# Fitting a minibinder to a jacalin-type lectin domain

How does a bundle of helices get a grip on a surface made of loops and strands? Such a site mixes exposed backbone, charged groups and nonpolar side chains, and any polar group that gives up its water needs a suitable partner in return. That was the problem posed by our target, a jacalin-type lectin domain-containing protein from Caryophyllales.

The target sequence, which may be one domain of the protein: MEIPTDAVNYGPYGSSKETNWSVELGRCEYIKEVLVNHGWIVDGIGFVIADASGLPCPAKWFGGRGGDASRITMRSNEYITRISGKYGRYAHARSEITIGSLRIHTNLWPSGYGPYGEVKLVDNIQSFSTPLQTSDTVVKLYGTYHAYLGSIGIHVRK

The starting design, an 85-residue minibinder: QEENLTEEERRRRRRRKKFDAVAEAFHDTLEAYKNGDGGEGALAALAALVLQAFKMLPEFKPDDDYEGQSRKLDFMSETLKELLQ

In silico complex, binder last:
Amino acid sequence: MEIPTDAVNYGPYGSSKETNWSVELGRCEYIKEVLVNHGWIVDGIGFVIADASGLPCPAKWFGGRGGDASRITMRSNEYITRISGKYGRYAHARSEITIGSLRIHTNLWPSGYGPYGEVKLVDNIQSFSTPLQTSDTVVKLYGTYHAYLGSIGIHVRK
Amino acid sequence: QEENLTEEERRRRRRRKKFDAVAEAFHDTLEAYKNGDGGEGALAALAALVLQAFKMLPEFKPDDDYEGQSRKLDFMSETLKELLQ
């Protein structure tokens, strides 16, 4: 039986430009790794998806490759539950809205991995934090990128 | 030997850190200048920082985020040009 599409959308947070990236988990798919490049802001984000066989696909990457690289390797019973962070106008992106910091929260690390990004040289800073709901599981991430990560949003299913 | 940084990767990280320090100094000096805290010397300091960043940029390769450092230098250069007009 297919689970009804009852996902709740949070976001996108950051740039209001039209969505140009997404990762949606199909049946029996899960995120094995989250990759984040970051420095003064969040340069880019990537995902390694695996299916029930456990065979990962090559990483899907959105944004730039600058900064320092960080990796979250999901444990077998670990999944993303919510995201939090900050965004604003980044001087080195000609004041385009950019994700300045990001935390990835999971059931096993509820305080969140990160933060990634130092929020330096970012104006008009706005904070975001998606609600924590009982048994929430992120099934889609999406957003906008330019030279850096511009926005991020999630779809959550119970 | 899980995450074994090569000597080259360590050099790349140091290089990025040094460049970022120059960019940060430029922004601090610019902020002081805009607030009236820097005298005639502030423009000279800004110019020196742009020159320093310009001399450092060729040490970056495309896979070592040359484009990112170039964006920082472009911002600094354009800002200085506007101040000197």
């Amino acid at each position: 039986m297919e689970i009804p599409t009852d996902a709740v959308n949070y976001g996108p947070y950051g740039s209001s430009k039209e969505t140009n990236w997404s990762v949606e988990l199909g049946r029996c798919e899960y995120i094995k790794e989250v990759l984040v490049n970051h420095g003064w802001i969040v340069d880019g984000i990537g995902f390694v998806i695996a299916d029930a066989s456990g065979l990962p696909c090559p990483a899907k990457w959105f944004g730039g490759r600058g900064g320092d690289a960080s990796r979250i390797t999901m444990r077998s019973n670990e999944y993303i539950t919510r995201i939090s962070g900050k965004y604003g106008r980044y001087a080195h992106a000609r004041s385009e809205i950019t994700i300045g910091s990001l935390r990835i929260h999971t059931n096993l690390w509820p305080s969140g991995y990160g933060p990634y990004g130092e929020v330096k040289l970012v104006d008009n800073i706005q904070s975001f934090s998606t609600p924590l709901q009982t048994s929430d599981t992120v099934v889609k991430l999406y957003g906008t990128y330019h030279a850096y990560l511009g926005s991020i949003g999630i779809h959550v299913r119970k | 030997q899980e995450e074994n940084l090569t000597e080259e990767e360590r050099r790349r990280r140091r290089r990025r850190k040094k460049f970022d320090a120059v960019a940060e100094a430029f922004h601090d000096t610019l902020e002081a200048y805009k607030n009236g805290d820097g005298g005639e010397g502030a423009l000279a300091a800004l110019a020196a920082l742009v020159l320093q960043a310009f001399k450092m940029l060729p040490e970056f390769k495309p896979d070592d985020d040359y484009e990112g450092q170039s964006r920082k230098l472009d911002f600094m250069s354009e800002t200085l040009k506007e101040l000197l007009q």

All structures and effects on binding here were a prediction model's guesses, presumably reasonable ones, and none was measured. Each variant was made from the best design so far, which I'll call the reference, and compared with it. The starting design had no reliable placement on the target, so we began without contacts to reason from.

## 1. E24K

Let's begin in the binder's first helix, where E24, with no known partner, became a lysine. This charge reversal was computed to be unfavorable. The variant could not be placed reliably either, so no contact explained the result.

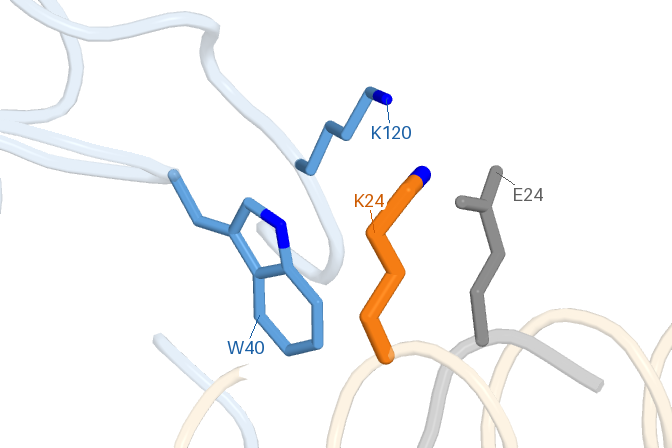
E24K with target W40 and K120; in the close-ups, the old side chain is gray, the new one orange and target residues blue. The close-ups each come from a single predicted structure, whose polar contacts are dashed; the description keeps to bonds found in a majority of the models.

## 2. A23G

Next door, binder A23, also without an assigned contact, gave up its methyl group. Predicted affinity was lower, and the binding position remained uncertain. Glycine tends to loosen helices, which may have contributed.

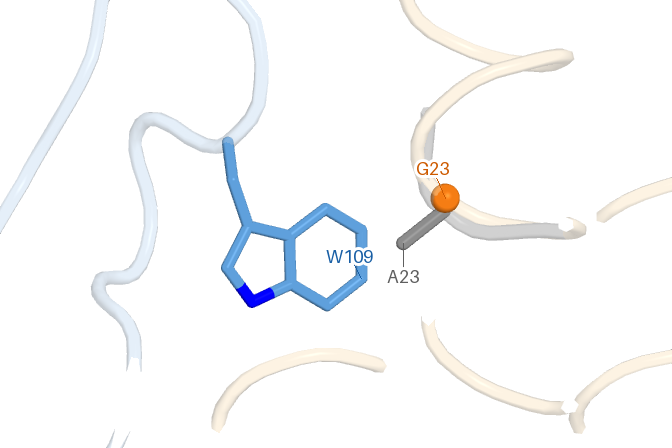
A23G with target W109, the old binder laid onto the new pose.

## 3. R16K/F75D

This variant shortened a positive side chain in helix 1 and swapped an aromatic ring for an acid in helix 3. Neither old residue had a known partner. The pair was expected to hurt, and without a trustworthy complex, neither change could be singled out.

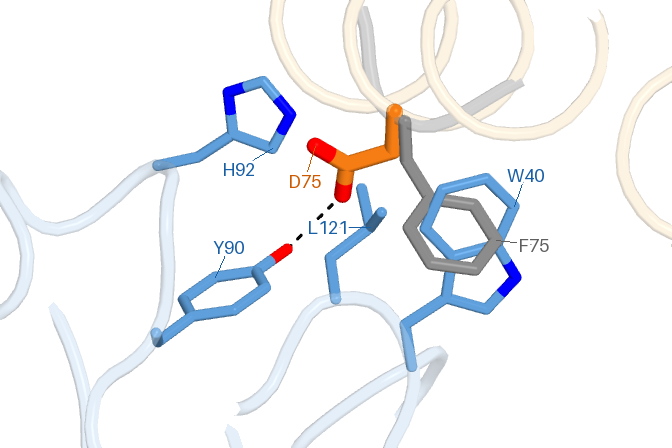
F75D with target W40, Y90, H92 and L121, the old binder superposed on the new pose.

## 4. E24D/K72A

Here binder E24 kept its charge on a shorter arm, while K72 in helix 3 was cut back to alanine. The result was expected to be a weaker binder. No dependable contacts, before or after, told us why.

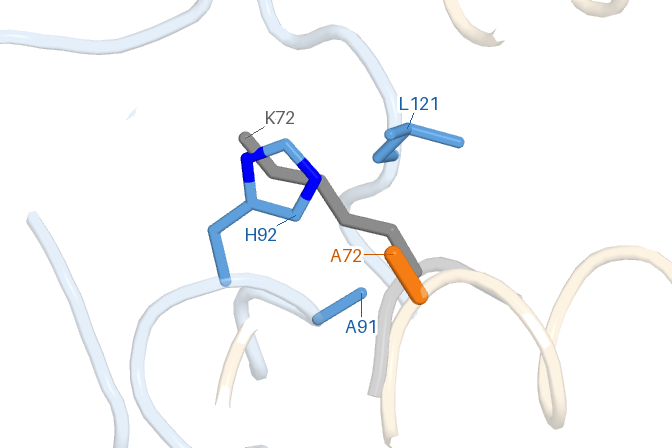
K72A with target A91, H92 and L121, the old binder overlaid on the new pose.

## 5. A23L/F75Q

Still on the starting design, A23 grew into a leucine and F75 became a polar glutamine. Together they were computed to be unfavorable. The interface stayed unresolved, and either the added bulk or the lost ring could have mattered.

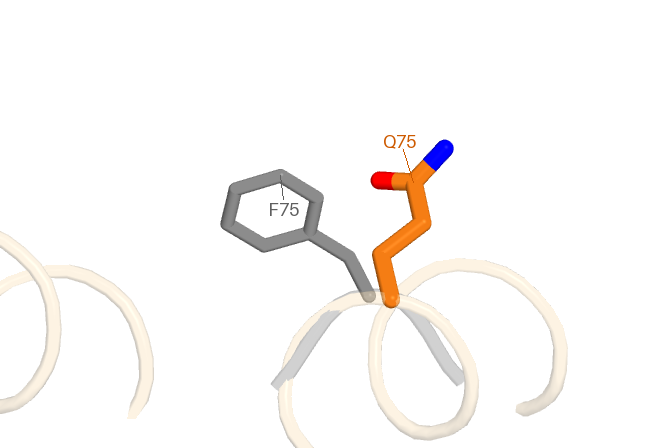
F75Q, the old binder laid onto the new pose, with no target residue close enough to draw.

## 6. E24I/H27L

What about a more hydrophobic first helix? Binder E24 and H27, about a turn apart, both became aliphatic. Predicted affinity came out lower, and the greasier surface brought no settled binding position.

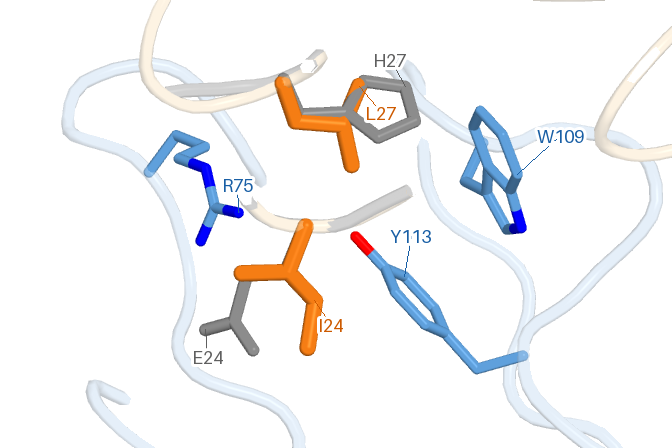
E24I/H27L with target R75, W109 and Y113, the old binder superposed on the new pose.

## 7. F75M

Binder F75 was then changed alone, to a flexible but still nonpolar methionine. That was expected to hurt. No contacts could be trusted, although the result suggested that hydrophobic character alone did not replace the ring.

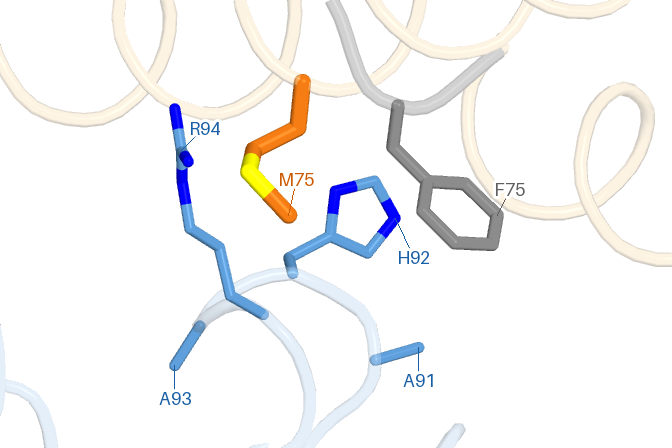
F75M with target A91, H92, A93 and R94.

## 8. H27F

Replacing binder H27 with phenylalanine kept a flat ring but removed its hydrogen-bonding nitrogens. This variant was expected to be a weaker binder. Perhaps the polarity mattered, which would also fit variant 6, but there was no reliable pose to check.

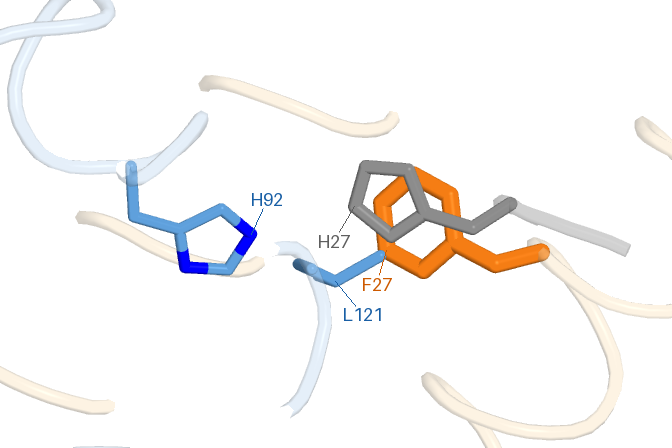
H27F with target H92 and L121.

## 9. F75L

Back at binder F75, a branched leucine took the place of the ring. Predicted affinity was lower, with the placement still in doubt. Aspartate, glutamine, methionine and leucine had now all appeared here in losing variants, hinting at a preference for aromatic shape.

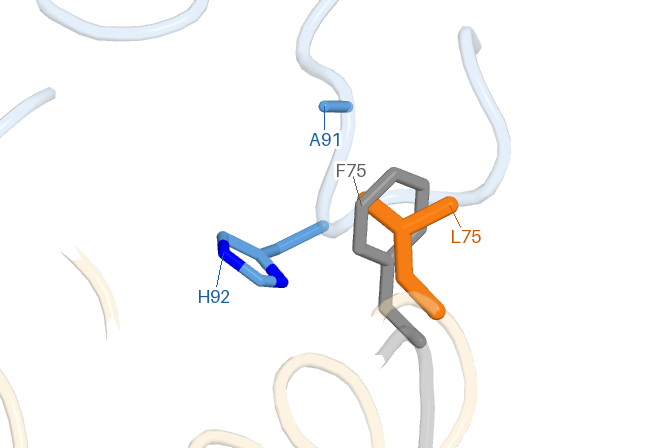
F75L with target A91 and H92.

## 10. E24I/R71W

Two charged binder residues without established partners, E24 and R71 in helix 3, became hydrophobic together. The combination was computed to be unfavorable. It yielded no credible interface, so the cause stayed open.

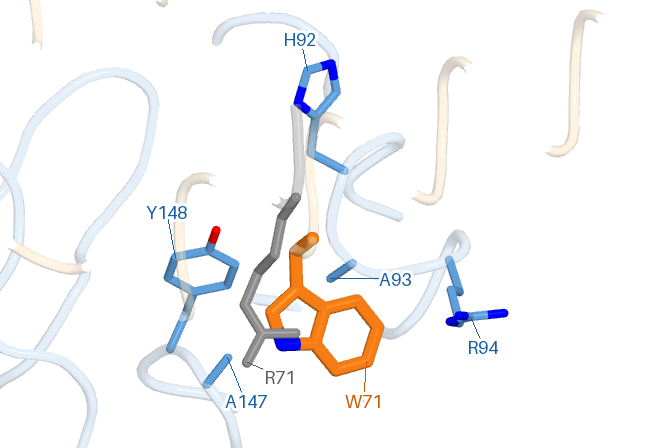
R71W with target H92, A93, R94, A147 and Y148.

## 11. E24W

Binder E24 next received the largest side chain, tryptophan. The change was expected to hurt, and the starting design remained the reference. A broad aromatic surface here did not settle the pose, leaving no contacts to interpret.

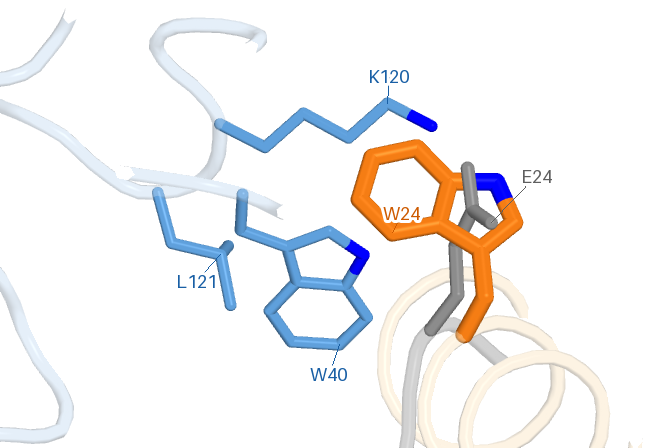
E24W with target W40, K120 and L121.

## 12. D64Q

Now we move to the binder loop just before helix 3, where D64, with no assigned contact, became a neutral glutamine. Predicted affinity was higher, and this variant became the reference.

The binder now had a credible position, with the backbone of Q64 hydrogen-bonded to the backbone of target G66. Notice that this bond did not use the new side chain, so the benefit was probably indirect. Removing the charge may have eased the approach to a stretch carrying target D68, or glutamine may have altered the loop's shape.

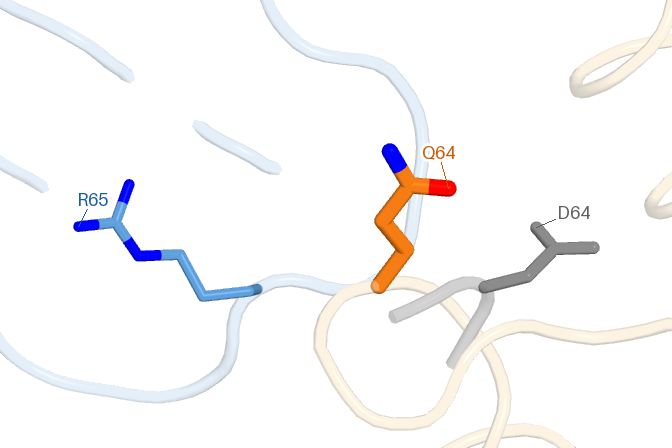
D64Q with target R65.

## 13. D20S/K72R

In the new reference, binder D20 rested against target W40, and binder K72 lay against target W40 and H92. They became serine and arginine, respectively. This variant was expected to be a much weaker binder, and it was dropped.

The reliable pose disappeared altogether. Serine may have been too small to cover the tryptophan, or arginine's broad tip may have fitted poorly against the rings. Because the changes came together, we cannot say which was responsible.

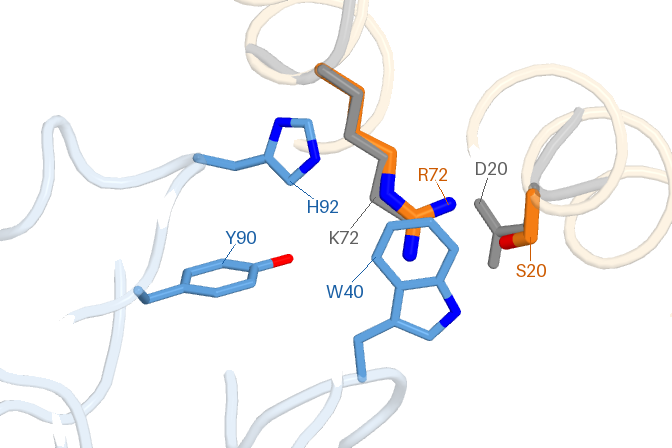
D20S/K72R with target W40, Y90 and H92, the variant laid onto the earlier design's pose.

## 14. R15K

Binder R15, in helix 1, made no consistent contact with the target, and lysine preserved its charge. The change was computed to be favorable and was carried forward with D64Q.

K15 found no lasting partner either. Elsewhere, binder Q64 traded its bond with target G66 for one to the backbone of target R65, while binder R12 lost its own bond to that backbone. These shifts did not clearly explain the gain.

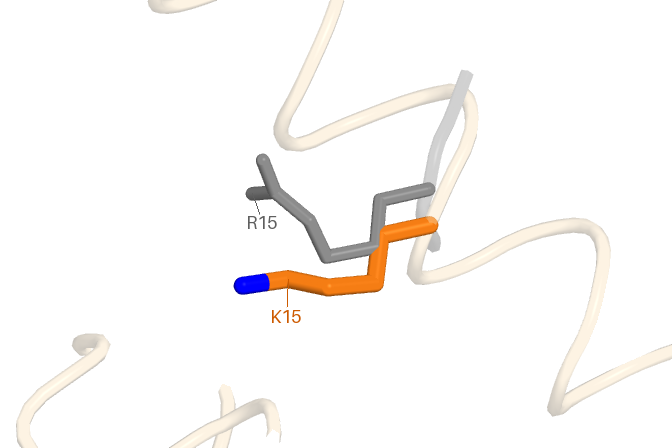
R15K, with no target residue near enough to be drawn.

## 15. R13K/A23V

Both changes lay in the binder's first helix. R13, which formed a salt bridge with target D68, became lysine, and A23, which only grazed target W40, became valine. The pair was expected to help, and both entered the reference.

K13 kept the salt bridge and also packed against target D68, while V23 made fuller contact with target W40. Binder R12 and R16 gained hydrogen bonds to the backbones of target R65 and G67, respectively, and binder Q64 switched back from target R65 to G66. Better coverage of the tryptophan and a closer fit along the backbone were both plausible reasons, though neither change was tested alone. Bulk was no general answer, since leucine at binder position 23 had been part of a losing pair.

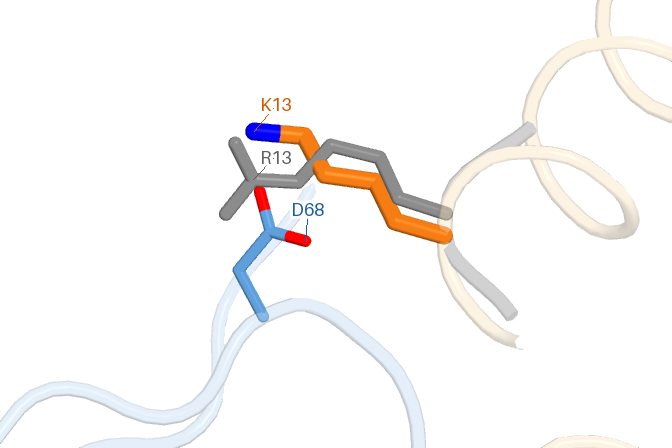
R13K with target D68.

## 16. R16K

Binder R16 lay against target G67, hydrogen-bonded to its backbone and formed a salt bridge with target D68. With lysine in its place, predicted affinity was far lower, so the reference kept its arginine.

K16 still touched target G67, but the hydrogen bond and salt bridge were gone, and binder K13 lost its hold on target D68 too. Arginine's flat guanidinium group can engage a carbonyl and a carboxylate at once, which probably organized this patch. The same substitution had been accepted at binder positions 13 and 15, so whether a swap counted as conservative depended on its surroundings.

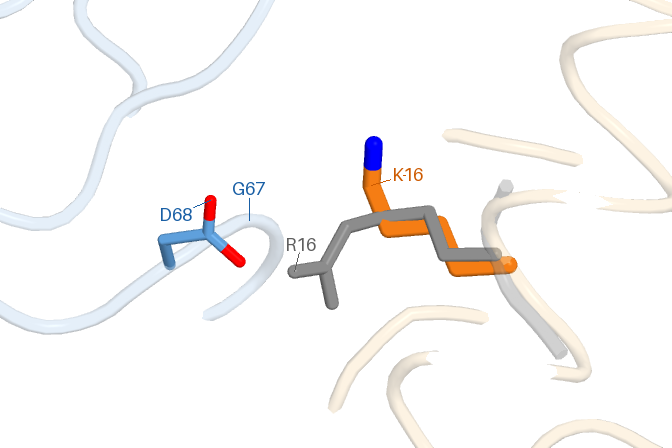
R16K with target G67 and D68.

## 17. E24L/R71D

Binder E24, which touched target W40 and formed a salt bridge with target K120, became leucine. Binder R71, which leaned on target A147 and Y148, became aspartate. This variant was expected to be a stronger binder and became the reference.

L24 gave up the salt bridge but packed against target W40 and K120, while D71 hydrogen-bonded to target Y148. Leucine may have suited the tryptophan ring and the lysine's hydrocarbon stem, and aspartate may have offered the tyrosine a better partner. The credit could not be divided. Remember, too, that isoleucine and tryptophan at binder position 24 had appeared in losing variants, so any benefit probably depended on shape or on an already settled pose.

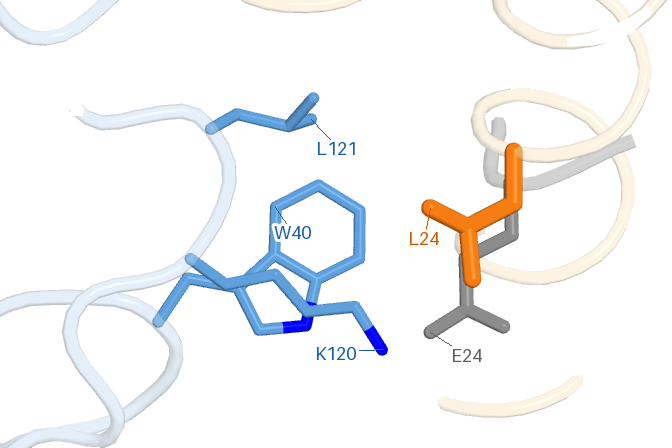
E24L with target W40, K120 and L121.

## What this target wants from a binder

The best design overall was variant 17, carrying R13K/R15K/A23V/E24L/D64Q/R71D. Its predicted affinity was far higher than that of the start, and its interface was modelled with confidence.

Its sequence: QEENLTEEERRRKRKRKKFDAVVLAFHDTLEAYKNGDGGEGALAALAALVLQAFKMLPEFKPDQDYEGQSDKLDFMSETLKELLQ

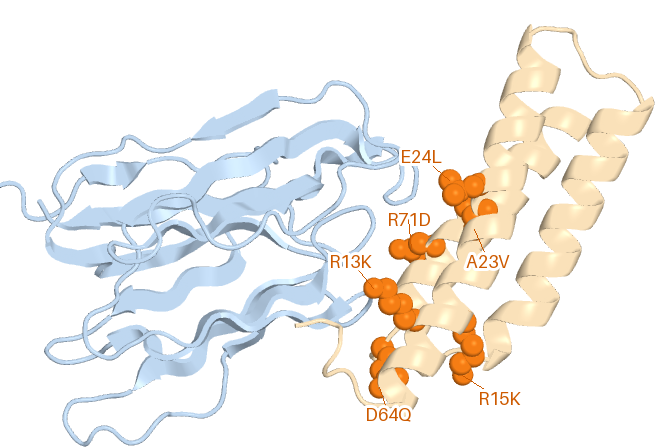
The whole final complex, with the target pale blue, the binder pale orange and side chains that differ from the start as orange spheres.

So what did the predictions favor? Along target residues R65 to D68, they favored hydrogen bonds to the backbone and positive charge facing the acid. Binder R12, Q64 and D65 bonded to that backbone, while binder K13 and R16 paired with target D68. Single changes supported arginine at binder position 16 and neutral glutamine over aspartate at 64.

Around target W40, they favored close packing, supplied by binder D20 and K72 and the medium-sized aliphatic residues V23 and L24. Binder H27 hydrogen-bonded to target H92 and touched target L121, and the aromatic binder F75 lay against target A91 and H92. Acids completed the interface, binder D71 meeting target Y148 and binder E78 meeting target R94. Several of these roles rested on modelled contacts or paired changes alone.

The predictions argued most strongly against lysine at binder position 16 and the D20S/K72R combination. More tentatively, because those poses were uncertain, they disfavored glycine at binder position 23 and the tested replacements of binder H27 and F75. Keeping a side chain's charge or hydrophobicity was often not enough, and its shape and hydrogen-bonding pattern appeared to matter as well.